A phenylalanine on a β-strand, with two glycines close before it and two isoleucines straight after, is the most distinctive feature of this site. It belongs to an acyltransferase from Bacteroidota, and the sequence shown may be one domain of that protein. The binder is a designed miniprotein of 88 residues.

Target sequence: MPYVMVASGGQFIIGKNFSMHNGIKGNPIGSYNKCTFFVDKGARLTIGDHVGISQAALICHHSITIGNDVKIGGGVRIYDTDFHSLDAAIRAGKDDILHKAKAPVVIGNNAFIGAFSIILKGVTIGQNSIIGAGSVVTRSVPDNQIWAGNPAKFIKEA

Starting binder sequence: MIILENGFVIVDLEEIKSFEDPKRIAEEAREEYEVLDLIEESRPATPEDNAQLVITSEIEGDERIVRLGRLEGGEVKIIEVTLRPKPN

Predicted starting complex, target first:
Amino acid sequence: MPYVMVASGGQFIIGKNFSMHNGIKGNPIGSYNKCTFFVDKGARLTIGDHVGISQAALICHHSITIGNDVKIGGGVRIYDTDFHSLDAAIRAGKDDILHKAKAPVVIGNNAFIGAFSIILKGVTIGQNSIIGAGSVVTRSVPDNQIWAGNPAKFIKEA
Amino acid sequence: MIILENGFVIVDLEEIKSFEDPKRIAEEAREEYEVLDLIEESRPATPEDNAQLVITSEIEGDERIVRLGRLEGGEVKIIEVTLRPKPN
Repeated sequence: MPYVMVASGGQFIIGKNFSMHNGIKGNPIGSYNKCTFFVDKGARLTIGDHVGISQAALICHHSITIGNDVKIGGGVRIYDTDFHSLDAAIRAGKDDILHKAKAPVVIGNNAFIGAFSIILKGVTIGQNSIIGAGSVVTRSVPDNQIWAGNPAKFIKEA
Repeated sequence: MIILENGFVIVDLEEIKSFEDPKRIAEEAREEYEVLDLIEESRPATPEDNAQLVITSEIEGDERIVRLGRLEGGEVKIIEVTLRPKPN
């Protein structure tokens, strides 16, 4: 089932003409998954107009902003948090959740995020930019560029 | 269908697109929650109403307030459900 989970003080907002494909009948890429949208306490997940998303997970603990005319391929994961502390001792203890890092994610207008890519916290994908399938994006991508790989790197102008 | 679990409002997006009976939301919640209020409103959209779907959840004391707003056919349709967990 394509779920939206919204915690207290959270906001989930979708613009016009949103298209969502779930399961094998919708889009065979990522065919065994459904879309998942998670909005933590006080967080904001905003999706602009004319966005298409297939079997993707958007996990929002701070803010995730998807611009207009964005296409998100099947199996894409967008996270604005590390979920856990990067310090092993802290992660094993009771204070783990207090030390997880969060930073906003922004996907610019007309961007195309290739299937099975992962967008990490604090990343901005510039307008019109393209992320090749299967990429792990750890740093912001300028406008009008194609990036790919793990970690994703510049390939060419879009 | 709305499911309240671990402080989260869980909503099936496929049911929201076809959702035409807001009373079903309250019926599904009554297994674990007391429904204190259900408000259904419809008003003409203004230029500032540009979001097609808005979902918010708030906690006030022991109450949860779930709001679902849709923009459809030039109208804003709003459902607000106020809930309180049932005692075990």

The phenylalanine is the target's F12. Around it the site is mostly hydrophobic, with V4, V6, I13, I14, M20, F37 and F38, while S8, Q11, K16, N22 and D49 add polar or charged spots. Nothing here has been tested at the bench: the structures are computed, and each effect is read from how favorably a structure prediction model rates the interface. The template is the design that each variant starts from, and a variant replaces it only when it scores above it. The starting binder is the first template, and the model does not place it on the target with confidence.

The first variant carries two changes, F to M at position 8 and E to A at position 14. It scores level with the template, which stays in place. F8 lies on the binder's second strand and E14 in the loop that follows. Neither the old nor the new residues are placed reliably against the target, so no contact can explain the result, and the test says little about either position.

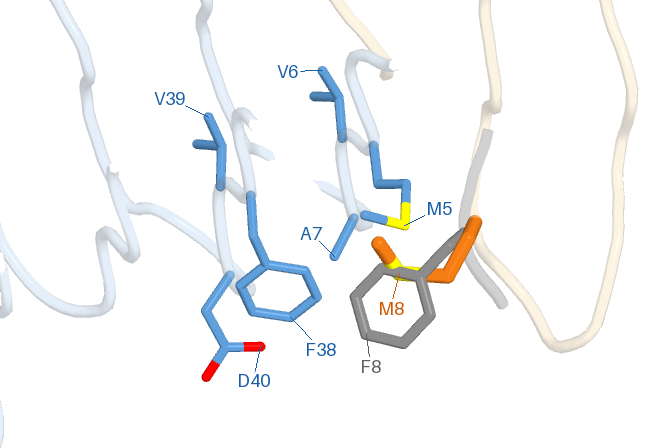
F8M on the binder, with the target's M5, V6, A7, F38, V39 and D40; the old side chain is gray, the new one orange and the target's residues blue. In every panel, a dashed line is a polar contact in that particular model; a bond that most other predictions lack is treated as absent in the text.

The next variant makes one change, N to T at position 50, in the loop before the binder's fourth strand. It scores above the template and becomes the new one. N50 has no reliable placement, whereas T50 sits at the margin of the interface, with only slight contact to the target's G15, K16 and D49. Contacts this light do not explain the predicted gain. The template now has a modelled interface in which other positions can be judged.

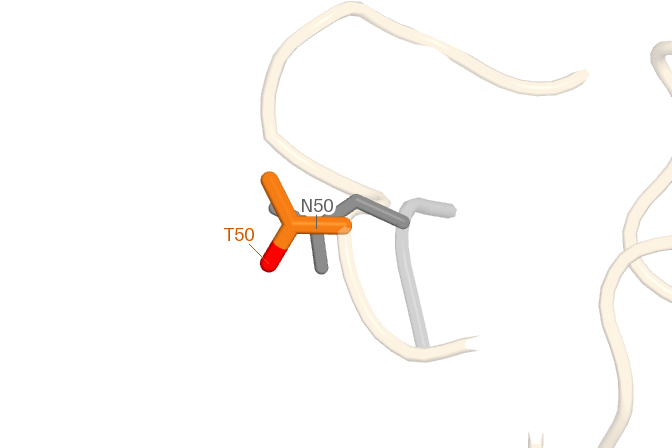
N50T on the binder, with no target residue close enough to be drawn.

At position 14, E to R gives a variant with weaker predicted binding, and the template is kept. In the template, E14 rests against the target's P2. With R14 that contact is no longer modelled with confidence. The change swaps a negative charge for a positive one, which may suit this edge of the site poorly.

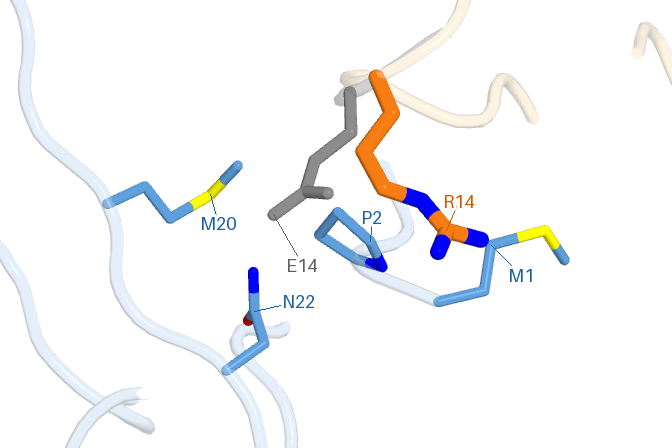
E14R on the binder, with the target's M1, P2, M20 and N22.

I to F at position 10 is the next change, and by the model this variant is less likely to bind. The template stands. I10, on the second strand, lies against the target's Y3 and M5, and F10 has no dependable position there. Both side chains are hydrophobic, so polarity is not the issue; the larger ring may simply be harder to accommodate in this template.

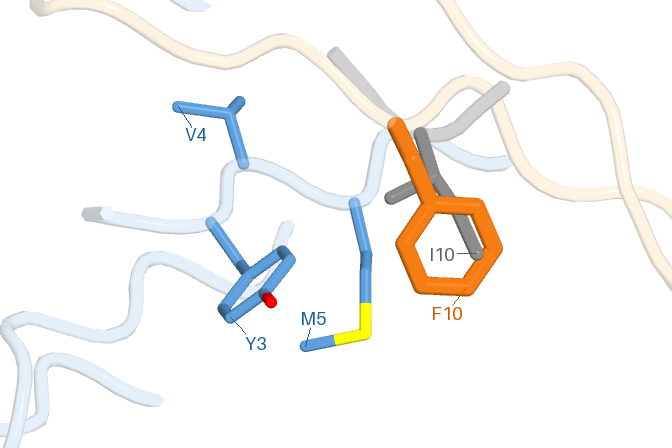
I10F on the binder, with the target's Y3, V4 and M5.

Two changes come together in the following variant, E to S at position 14 and Q to L at position 52. Predicted binding is weaker than the template's, so neither is carried forward. E14 again loses its contact with the target's P2. Q52, on the fourth strand, pairs backbone to backbone with the target's I14 and lies over G15 and K16; with L52 none of this is modelled reliably. Leucine gives up the polar group beside a charged lysine, which may hurt, but the variant cannot divide the loss between its two changes.

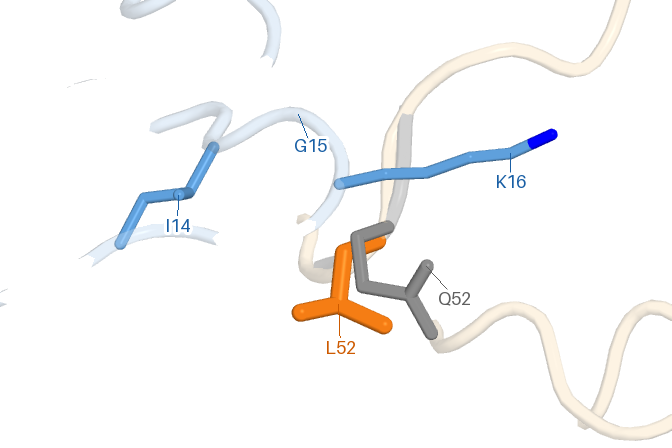
Q52L on the binder, with the target's I14, G15 and K16.

Q to D at position 52 tests that position alone. This variant also scores below the template, which does not change. The pairing with the target's I14 and the contacts with G15 and K16 are again lost from the confident model. A negative charge near K16 might look attractive, yet it does not rescue the interface here. Aspartate is shorter than glutamine, and that lost reach may matter more.

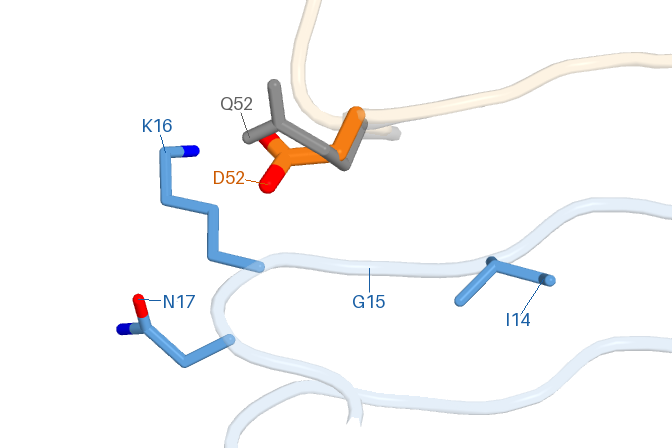
Q52D on the binder, with the target's I14, G15, K16 and N17.

The next variant changes V to L at position 9, and is predicted to bind worse than the template, which is retained. V9 sits on the second strand, where its backbone pairs with that of the target's V6. L9 is not placed with confidence. Since leucine is hydrophobic too, its greater size is the likelier problem, though the listed contact is made by the backbone and does not show how the side chain interferes.

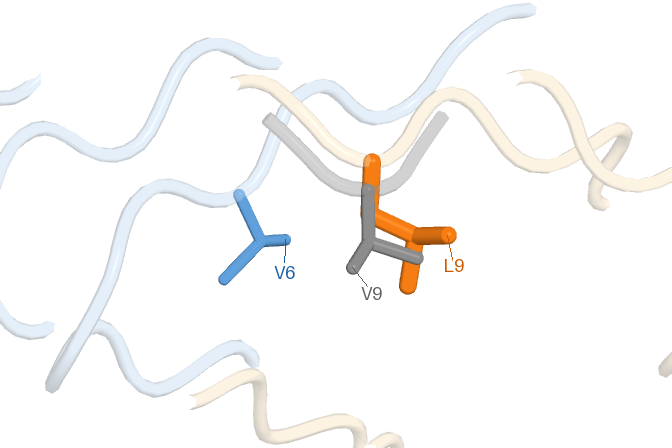
V9L on the binder, with the target's V6.

I to F at position 10 returns, now joined by E to V at position 31. The pair brings a predicted loss, and the template holds. F10 once more fails to settle confidently where I10 meets the target's Y3 and M5. E31 is on the binder's first helix and has no lasting contact with the target, before or after. As the change at position 10 scores worse by itself in this same template, there is no sign that the one at position 31 is to blame, or that it helps.

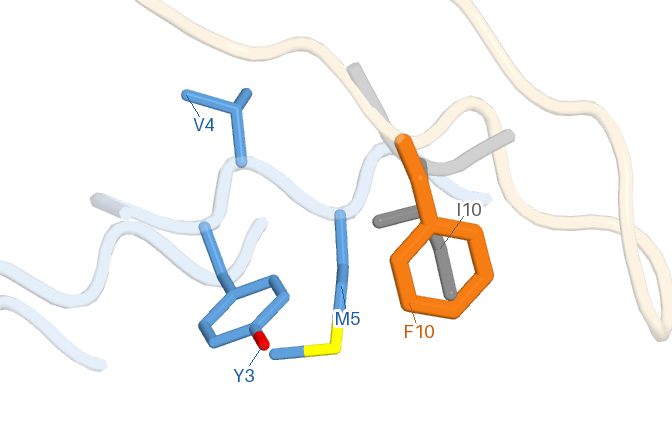
I10F on the binder, with the target's Y3, V4 and M5.

With L to F at position 53, on the fourth strand, the variant is neither better nor worse by the model, and the template is unchanged. L53 pairs through its backbone with the target's I14 and also lies against it; F53 does both as well. One hydrophobic side chain seems able to stand in for another here. Small shifts appear nearby: I55 touches the target's V4, and S57 exchanges its contact with the V6 side chain for hydrogen bonds to the backbone of V6 and A7.

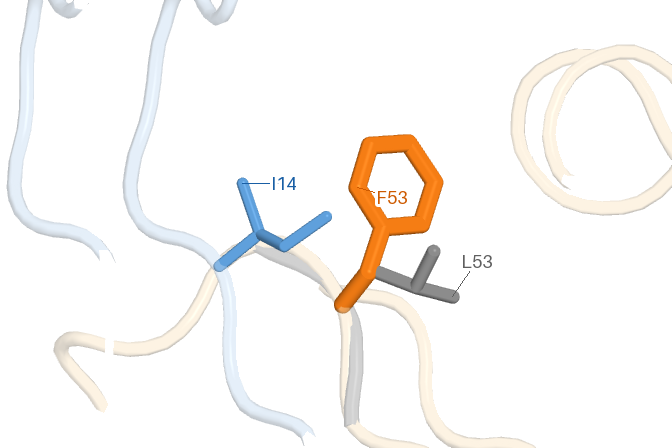
L53F on the binder, with the target's I14.

Another double variant changes S to Q at position 57 and I to Q at position 59. It scores far above the template and takes its place. Both residues are on the fourth strand. S57 lies against the target's V6, while Q57 hydrogen-bonds to the backbone of V6 and rests on S8; the backbone pairing with G9 is present in both. At position 59 the binder's backbone keeps its hydrogen bond to S8, but the isoleucine's side-chain contact with S8 disappears. Polar side chains may suit this serine better than a greasy one, though the large predicted gain belongs to the pair and cannot be shared out.

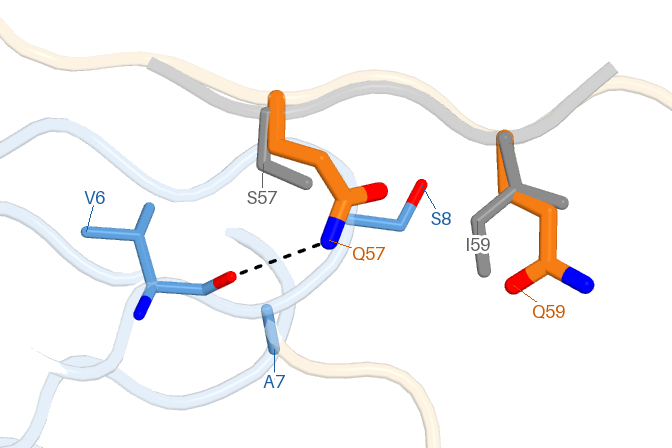
S57Q and I59Q on the binder, with the target's V6, A7 and S8.

I to N at position 55 produces a variant that scores far below the template, so I55 remains. This residue, on the fourth strand, pairs backbone to backbone with the target's F12 and sets its side chain against the ring. N55 keeps neither contact in any reliable form. A small polar group is probably a poor partner for an aromatic ring.

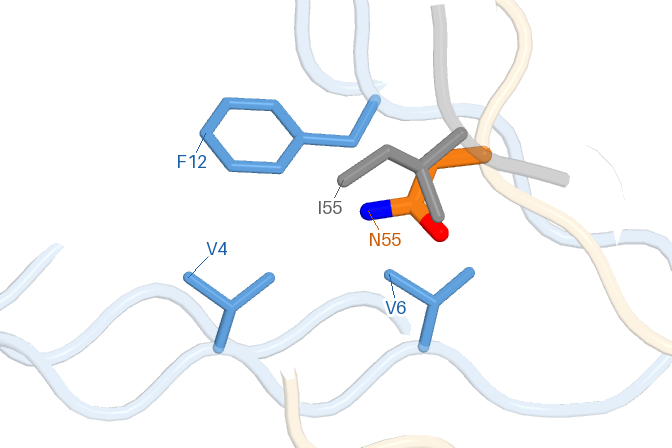
I55N on the binder, with the target's V4, V6 and F12.

On the second strand, V to P at position 11 makes for a variant much less likely to bind, by the model, and it is dropped. V11 pairs through its backbone with the target's V4, and P11 has no trustworthy placement. Proline is badly suited to strand pairing, which probably accounts for the large predicted loss.

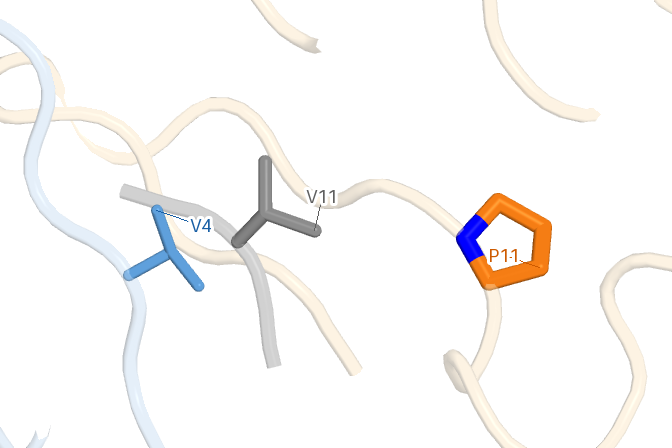
V11P on the binder, laid onto the earlier design's pose, with the target's V4.

P to I at position 22 falls on the first helix, away from the interface. The variant has far stronger predicted binding and becomes the template. Neither P22 nor I22 holds a lasting contact with the target, so the gain does not come from touching it. Elsewhere, the binder's E14 acquires a hydrogen bond to the target's N22, while L53 loses its side-chain contact with I14. These changes hardly explain so large an effect. Proline tends to disrupt helices, so a steadier binder is one possible reason.

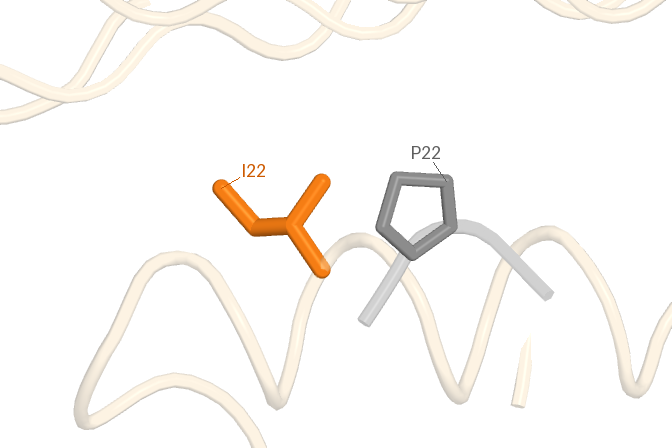
P22I on the binder, with the old binder laid onto the new pose and no target residue close enough to be drawn.

The next variant combines L to M at position 38 with Q to S at position 57. It matches the template without surpassing it, and the template stays. Position 38, on the third strand, has no enduring target contact with either residue. At position 57, serine gives up the hydrogen bonds to the backbone of the target's V6 and S8 and the contact with S8, but it touches V6 and retains the backbone pairing with G9. That pairing may be enough to hold this end of the strand.

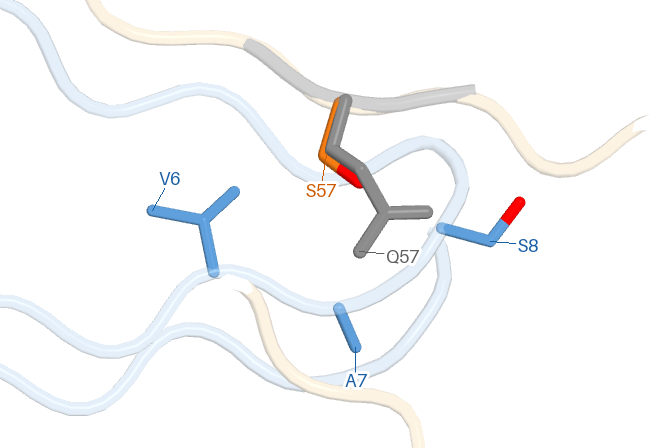
Q57S on the binder, with the target's V6, A7 and S8.

I to R at position 55 yields a variant with a large predicted loss, and the template is kept. R55 rests on the target's Q11 and no longer pairs with or covers F12. The disturbance spreads along the strand: pairing with the target's I14 passes from L53 to A51, Q52 leaves G15, and V54 leaves I13, while L13 and T50 pick up contacts with I14 and I13. A charged side chain is likely a poor match for F12, as the polar asparagine also appears to be.

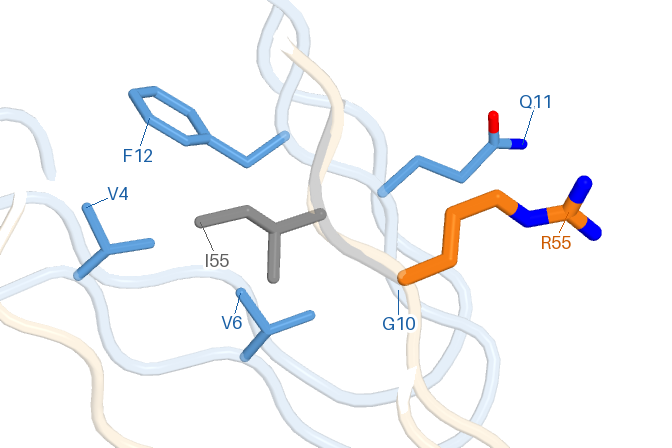
I55R on the binder, with the target's V4, V6, G10, Q11 and F12.

I to F at position 10 is tried again, this time in the newer template. The variant now scores about the same, and I10 stays. F10 keeps the contacts with the target's Y3 and M5, while the binder's V9 gains one with V6 and D12 one with Y3. The same change scores worse in the earlier template, so its effect depends on the rest of the binder. The larger ring seems to be tolerated here, with no predicted advantage.

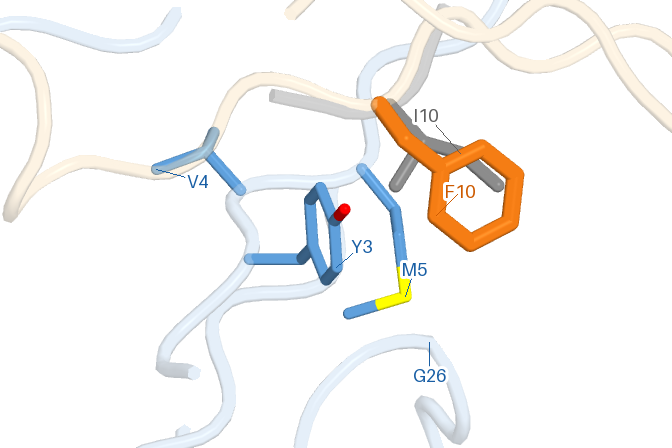
I10F on the binder, with the target's Y3, V4, M5 and G26.

Q to S at position 57, now by itself, leaves the predicted binding essentially level, and Q57 stays in the template. S57 hydrogen-bonds to the backbone of the target's V6 and A7, where Q57 reaches that of V6 and S8, and the backbone pairing with G9 persists. Both side chains are polar, which may be why either one serves. In this template, then, glutamine is not essential at position 57.

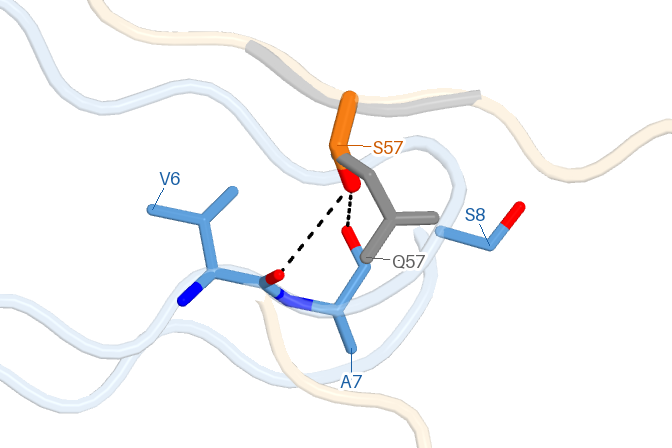
Q57S on the binder, with the target's V6, A7 and S8.

I to M at position 25, on the first helix, makes no real difference to the score, and the template stands. Neither residue has a lasting contact with the target. Both are hydrophobic, so a swap that matters little is unsurprising.

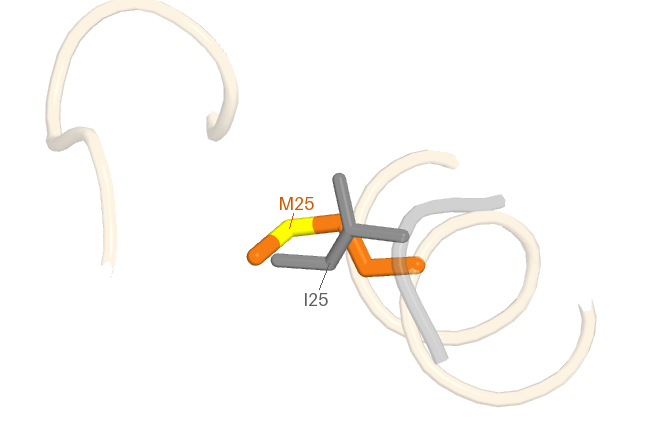
I25M on the binder, with no target residue close enough to be drawn.

The best design overall is therefore the variant with I22, which also carries T50, Q57 and Q59. The model rates it far above the starting binder and places its interface with confidence.

Final binder sequence: MIILENGFVIVDLEEIKSFEDIKRIAEEAREEYEVLDLIEESRPATPEDTAQLVITQEQEGDERIVRLGRLEGGEVKIIEVTLRPKPN

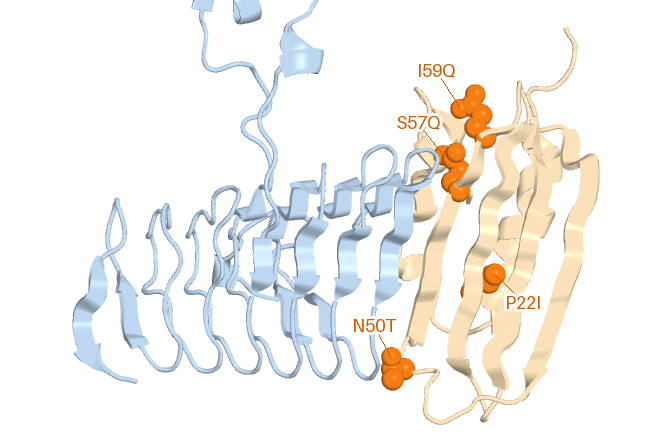
The whole final complex, with the target in pale blue, the binder in pale orange and the side chains that differ from the start as orange spheres.

What the predictions favor is a binder that lays two strands against this target. On the second strand, V9 and V11 pair with the target's V6 and V4. Valine is favored over leucine at position 9, and proline is to be avoided at position 11. Position 10 wants a hydrophobic side chain against Y3 and M5; isoleucine is the safer choice, since phenylalanine scores level only in the later template.

On the fourth strand, position 55 is the clearest case. It needs a hydrophobic residue over F12, and both asparagine and arginine bring large predicted losses. Position 53 accepts leucine or phenylalanine beside I14. Position 52 favors glutamine near G15 and K16: aspartate alone scores worse, and leucine does so alongside a second change. Position 57 takes either glutamine or serine, both polar, by V6 and S8. Glutamine at position 59 is supported only as part of a pair.

In the loop between these strands and the helix, glutamate at position 14 is favored over arginine, while the evidence on alanine and serine is clouded by accompanying changes. F8 and L13 lie against hydrophobic parts of the target in the final model, but L13 is never varied and F8 is varied only before the binder has a reliable placement, so their importance remains open. Finally, residues that never touch the target can still count: replacing the helix proline at position 22 gives a large predicted gain, for reasons the contacts do not settle.